User: The target is a globin, with this sequence: MAMLYDEVGGSEFFVRLVDCFYEGVVQDIVLWPLYPDHDDLAGARERLTLFLIQYWGGPTTYSDERGHPRLRQRHFPFAIGELERDRWMLHMQAAVDECATDPNIHAQLTEYMTNAAQHMINR
The starting minibinder is: PKKNFTDAELDAIYSELEKKYDAEGQRKYDALKAKGASGAELAKFALYWKFLKEVMIDNKLEELQQ

Structure prediction before any mutation:
């Protein structure tokens, strides 16, 4: 089966997805305080975009620049409970709903994002 | 909860675990193919394994540090 990265038309899809996601996050009083540098939104967008590109079969830029993802390790300093997971998913689900018009792509992204958000709970 | 591992050490451990789990995933994939699994079933297994691998590596890294 072709990689999802190729099926969605490459990097541009993930840039749109992450932009849509962060439009919600920056207004969310639960999530926005978790971000250590509110002046570095461009950096946060880039890191998530590059990670998703790599995860779904695109270029390995994320790991070339940052090493392996090690996502729970990188999120350990932040208190992530069920409320934070729910808010994260609220914004990510909205982004997936807007960007992924193909039902198969929508289902794959929704399943992954749901599982990933659950995996990040640490409190 | 941080132990005495550097980022470079954690990345090296990640690489070793990834090789181990990739090999295990390949064996399971090949076994499914040998039993007649369809291309769609094999693709579904590959996506499942990709995520499970990340979970298993994260869990092991946490174990090593506490």

Reply: All structures and binding effects here are computational predictions, with no experimental measurements behind them.

User: Is there any binding benefit from D to Q at binder position 11?

Reply: None. It is predicted to be a major liability. D11, in the first helix, forms a salt bridge with target R70, rests against H68 and hydrogen-bonds to its backbone. Glutamine is longer and uncharged, which probably disrupts that arrangement. The variant has no reliable pose, and the starting design remains the reference.

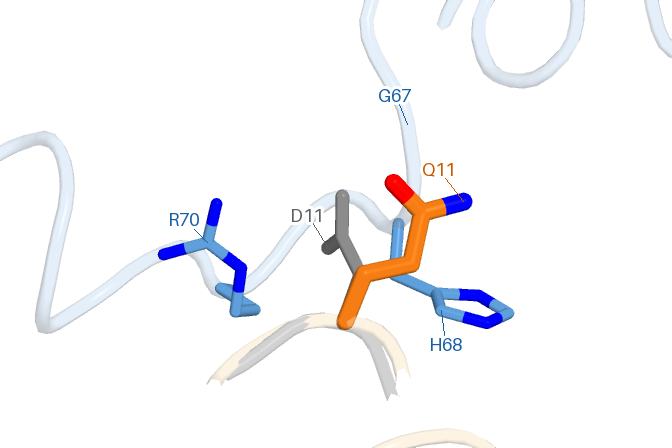
D to Q at position 11, overlaid on the reference pose near target G67, H68 and R70, with the old side chain gray, the new one orange and target residues blue. Throughout, dashed lines are the polar contacts of just the one model drawn; the text counts only contacts that most of the models share.

User: How do E to R at position 62 and Q to E at position 65 change binding?

Reply: They sharply erode predicted binding. In the second helix, E62 pairs with target R72 and Q65 hydrogen-bonds to target Q73. Setting arginine opposite arginine may cause repulsion, but the variant cannot be placed with confidence, and either substitution could contribute.

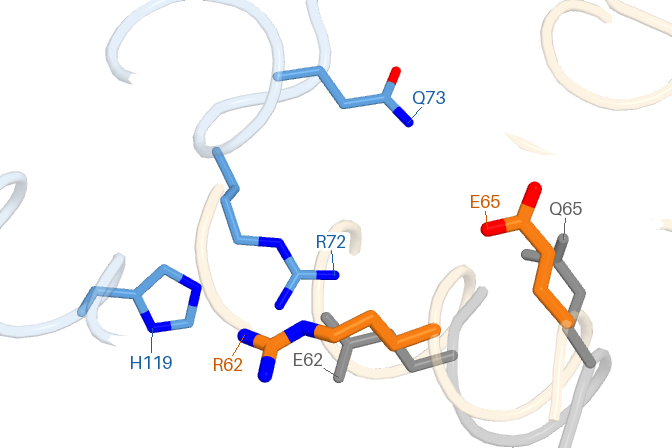
E to R at position 62 and Q to E at position 65, near target R72, Q73 and H119.

User: Is L to K at position 10 likely to be harmful?

Reply: Yes, likely harmful. L10 lies against target R70. Lysine plausibly replaces a snug nonpolar contact with like-charge repulsion, and no dependable binding pose emerges.

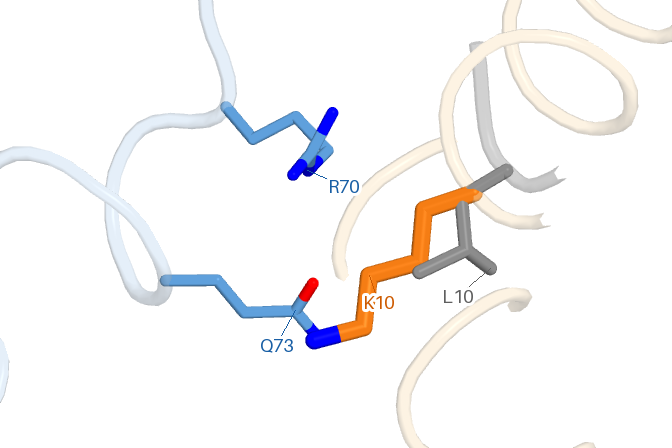
L to K at position 10, near target R70 and Q73.

User: Which direction does binding move with L to F at position 10?

Reply: Steeply downward in the prediction. Phenylalanine is nonpolar like leucine, yet the pose becomes uncertain. The spot beside target R70 seems to select for shape as well as chemistry.

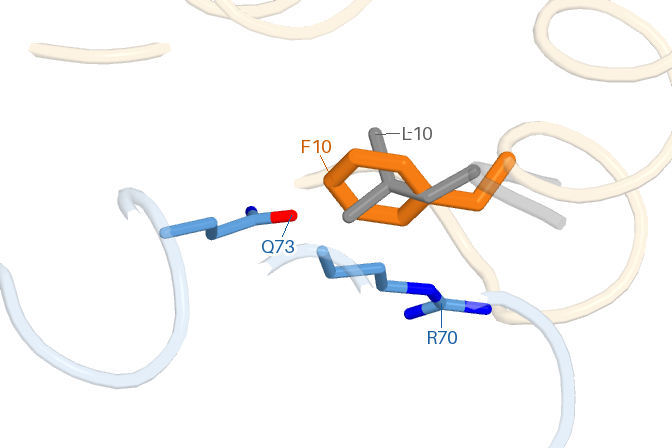
L to F at position 10, near target R70 and Q73.

User: Any benefit from D to Y at position 7 with F to V at position 51?

Reply: None, and the predicted cost is large. Binder D7 forms a salt bridge with target R70, while binder F51 sits against the target's helical patch of Y112, N115 and A116. The variant removes both a charge and a broad ring, and with no clear pose their effects cannot be separated.

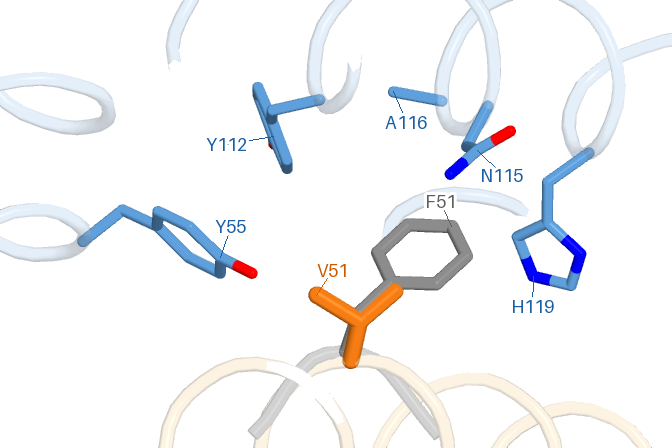
F to V at position 51, overlaid on the reference pose near target Y55, Y112, N115, A116 and H119.

User: What do P to L at position 1 and D to Q at position 7 do to binding?

Reply: They greatly weaken it in the model. Binder P1 has no lasting target contact, so suspicion falls on position 7, where the charge or side-chain length may matter to target R70. The pose is unresolved, though, and neither substitution is isolated.

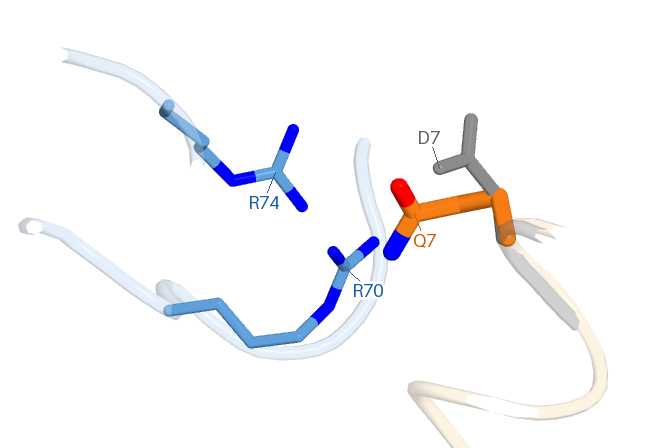
D to Q at position 7, overlaid on the reference pose near target R70 and R74.

User: Are Y to W at position 14 and L to F at position 61 likely to hurt?

Reply: Yes, they likely do. Binder Y14 leans on target H68 and R70, and binder L61 on R70 and Q73. Two bulkier side chains may crowd this target loop, though the modelled pose is too uncertain to show it.

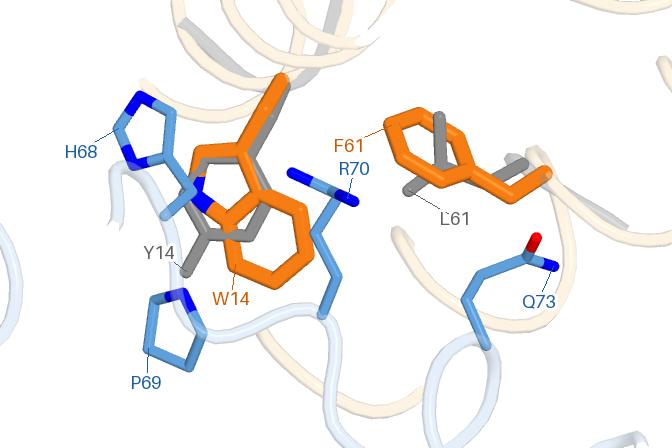
Y to W at position 14 and L to F at position 61, near target H68, P69, R70 and Q73.

User: Which way does binding go with V to S at position 55?

Reply: Far downward, as predicted. Binder V55 gives target H119 a nonpolar surface to rest on. Small, polar serine probably cannot supply that, and the variant finds no convincing pose.

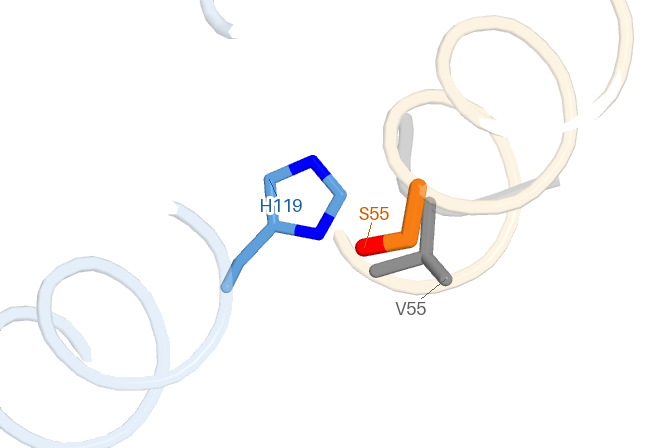
V to S at position 55, near target H119.

User: Is there any benefit from A to R at position 43 with N to Y at position 59?

Reply: Yes, a large predicted benefit. Binder A43 touches only target M1. Arginine keeps that contact, adds a salt bridge to E7, and hydrogen-bonds to Q108 and the A2 backbone. Binder N59 only grazes target H119, whereas tyrosine lies against both H119 and R72, although L61 loses touch with target Q73. Both longer side chains plausibly help by reaching more of the target. This variant becomes the reference.

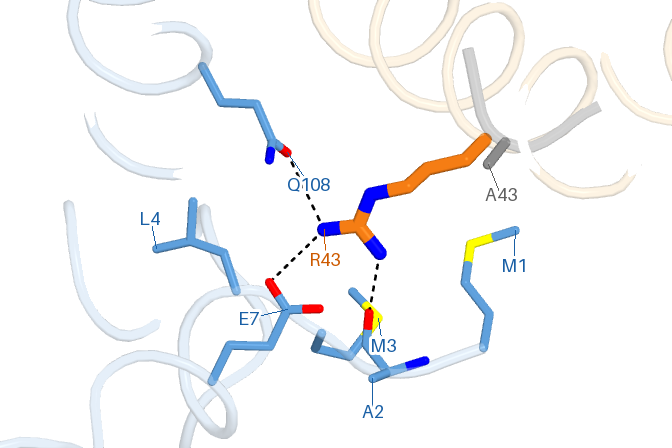
A to R at position 43, near target M1, A2, M3, L4, E7 and Q108.

User: How do E to R at position 18 and R to V at position 43 affect binding?

Reply: They reduce predicted binding. Position 18 merely brushes target H68 with either side chain. Valine at 43 keeps the target M1 contact but loses the salt bridge and hydrogen bonds, which is the likelier cause. The reference stays.

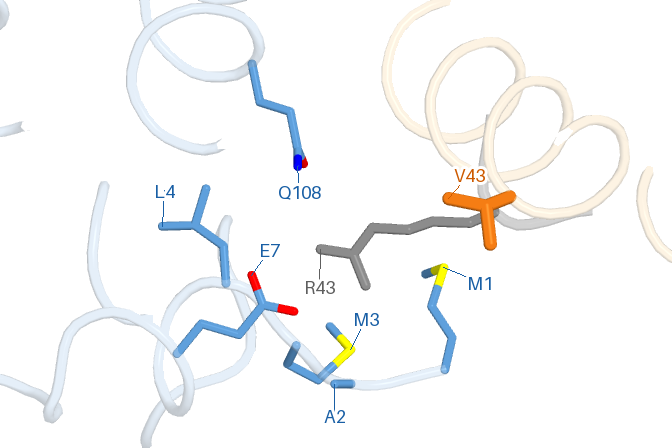
R to V at position 43, near target M1, A2, M3, L4, E7 and Q108.

User: Are D to N at position 7 and E to Q at position 54 likely to be harmful?

Reply: No, likely beneficial. N7 gives up the salt bridge and only skims target R70, so that charge pair appears dispensable here. Binder E54 has just a faint contact with target H119, while Q54 settles against L71, perhaps because a neutral side chain suits a nonpolar neighbor. Binder L47 also picks up contact with target W56, and Q65 loses its hydrogen bond to Q73. Neither substitution can take sole credit, and both enter the reference.

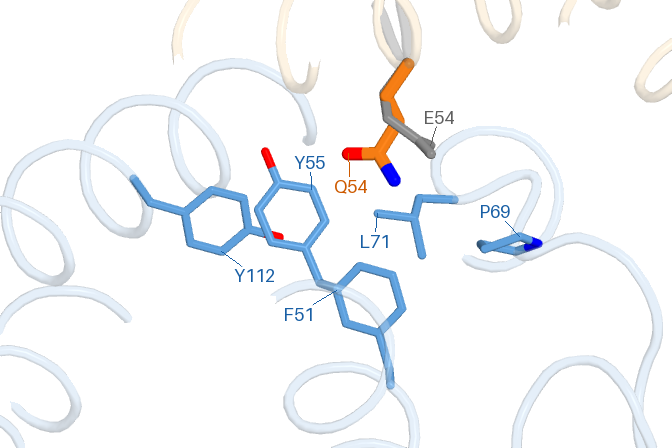
E to Q at position 54, near target F51, Y55, P69, L71 and Y112.

User: Which direction does binding move with L to F at position 10 and Y to R at position 59?

Reply: Sharply downward in the model, with no trustworthy pose. The position 10 substitution, beside target R70, is already costly alone. Arginine at 59 replaces the ring against target R72 and H119 with a possibly repulsive charge, but its share is unknown.

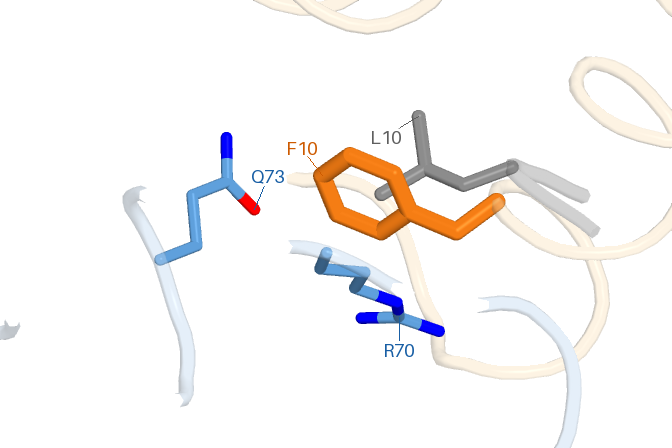
L to F at position 10, near target R70 and Q73.

User: Any benefit from F to M at position 51?

Reply: None. It is a predicted liability. Methionine still meets target Y112 and N115 but misses A116. Binder L47 and Q54 also lose their contacts with target W56 and L71, respectively. The rigid ring seems to cover this patch better and steady its neighbors.

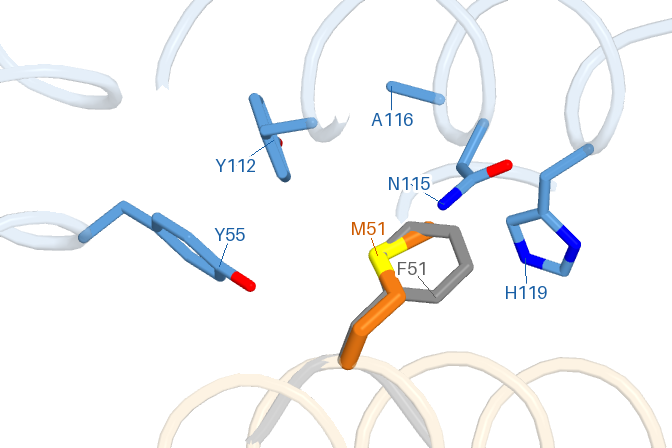
F to M at position 51, near target Y55, Y112, N115, A116 and H119.

User: How do L to K at position 10 and K to D at position 50 change binding?

Reply: They severely erode predicted binding, leaving the pose in doubt. Binder K50 runs along target Y55 and hydrogen-bonds to its backbone, a role aspartate probably lacks the reach and donor group to fill. Lysine beside target R70 is unfavorable by itself, however, so position 50 cannot be judged separately.

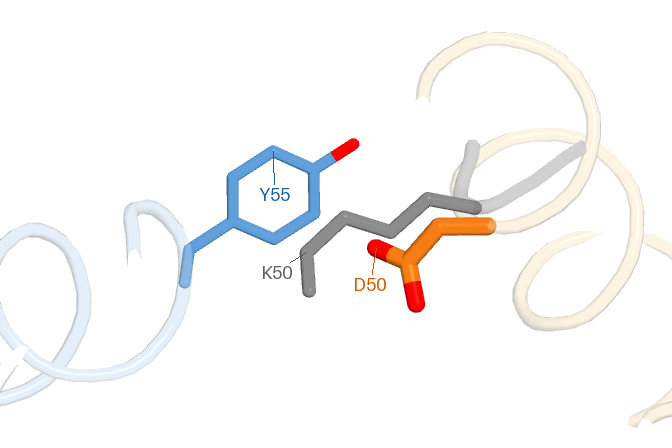
K to D at position 50, overlaid on the reference pose near target Y55.

User: Is F to M at position 5 likely to be harmful?

Reply: No, likely beneficial. Neither side chain in this binder loop makes a persistent target contact, so the contacts do not explain the gain. The variant becomes the reference.

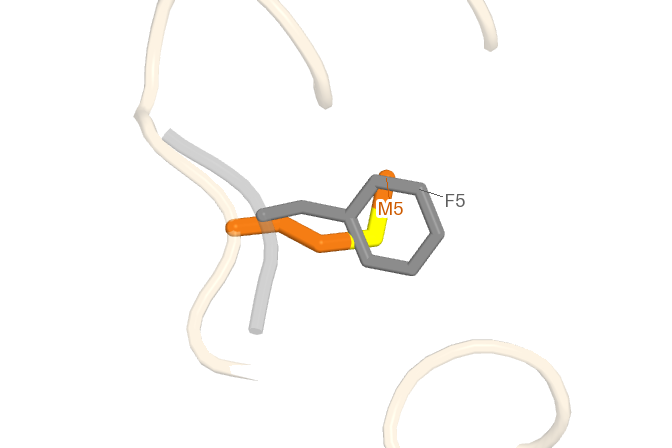
F to M at position 5, with no target residue close enough to be drawn.

User: Which way does binding go with R to Y at position 43 and E to D at position 62?

Reply: Downward, in the prediction. Tyrosine keeps the target M1 contact and Q108 hydrogen bond but loses the links to E7 and A2. Aspartate still forms a salt bridge with target R72 but no longer lies along it. Binder D11, A46 and L47 also lose contacts with target G67, M1 and Q108, respectively. Either substitution may be responsible, and the reference stands.

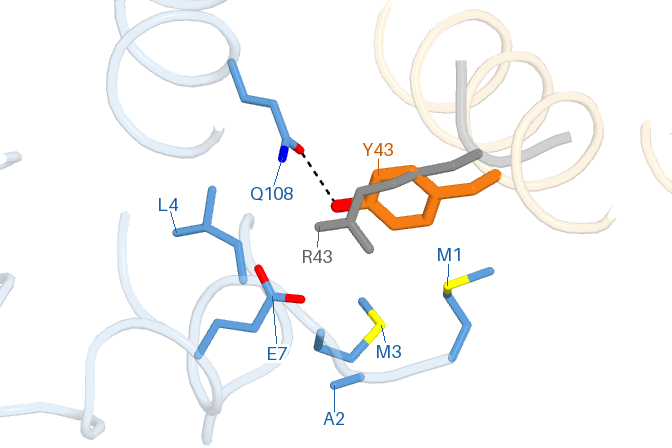
R to Y at position 43, near target M1, A2, M3, L4, E7 and Q108.

User: Which design is best overall?

Reply: The reference carrying M5, N7, R43, Q54 and Y59, which has a confidently modelled interface and is predicted to bind far better than the start: PKKNMTNAELDAIYSELEKKYDAEGQRKYDALKAKGASGAELRKFALYWKFLKQVMIDYKLEELQQ

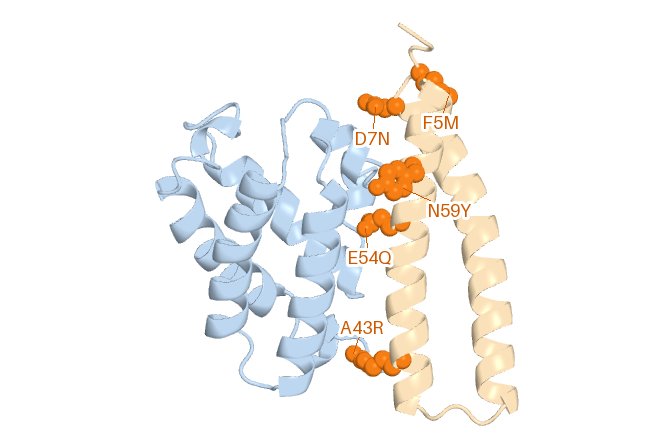
The final complex, with the target pale blue, the binder pale orange and side chains that differ from the start as orange spheres.

User: What does this target want from a binder?

Reply: Along the binder's first helix, the predictions favor a close fit to the target's H68 to R70 loop: leucine at 10, a short acid at 11, and Y14 and S15 alongside. Neutral asparagine can serve at 7, and it hydrogen-bonds to target R70 in the final model.

On the second helix, they favor an aromatic ring at 51 over target Y112, N115 and A116, and nonpolar valine at 55 against H119. Binder D58, Y59 and E62 gather around target R72, with D58 also hydrogen-bonding to H119. Evidence from paired substitutions supports a long positive side chain at 43 reaching target E7 and Q108, and neutral glutamine at 54 beside L71. Binder K50 provides the link to target Y55.

The predictions disfavor lysine or phenylalanine at 10, glutamine at 11, losing the ring at 51 and serine at 55. Less certainly, they argue against positive charges facing target R72 and extra bulk at 14 and 61.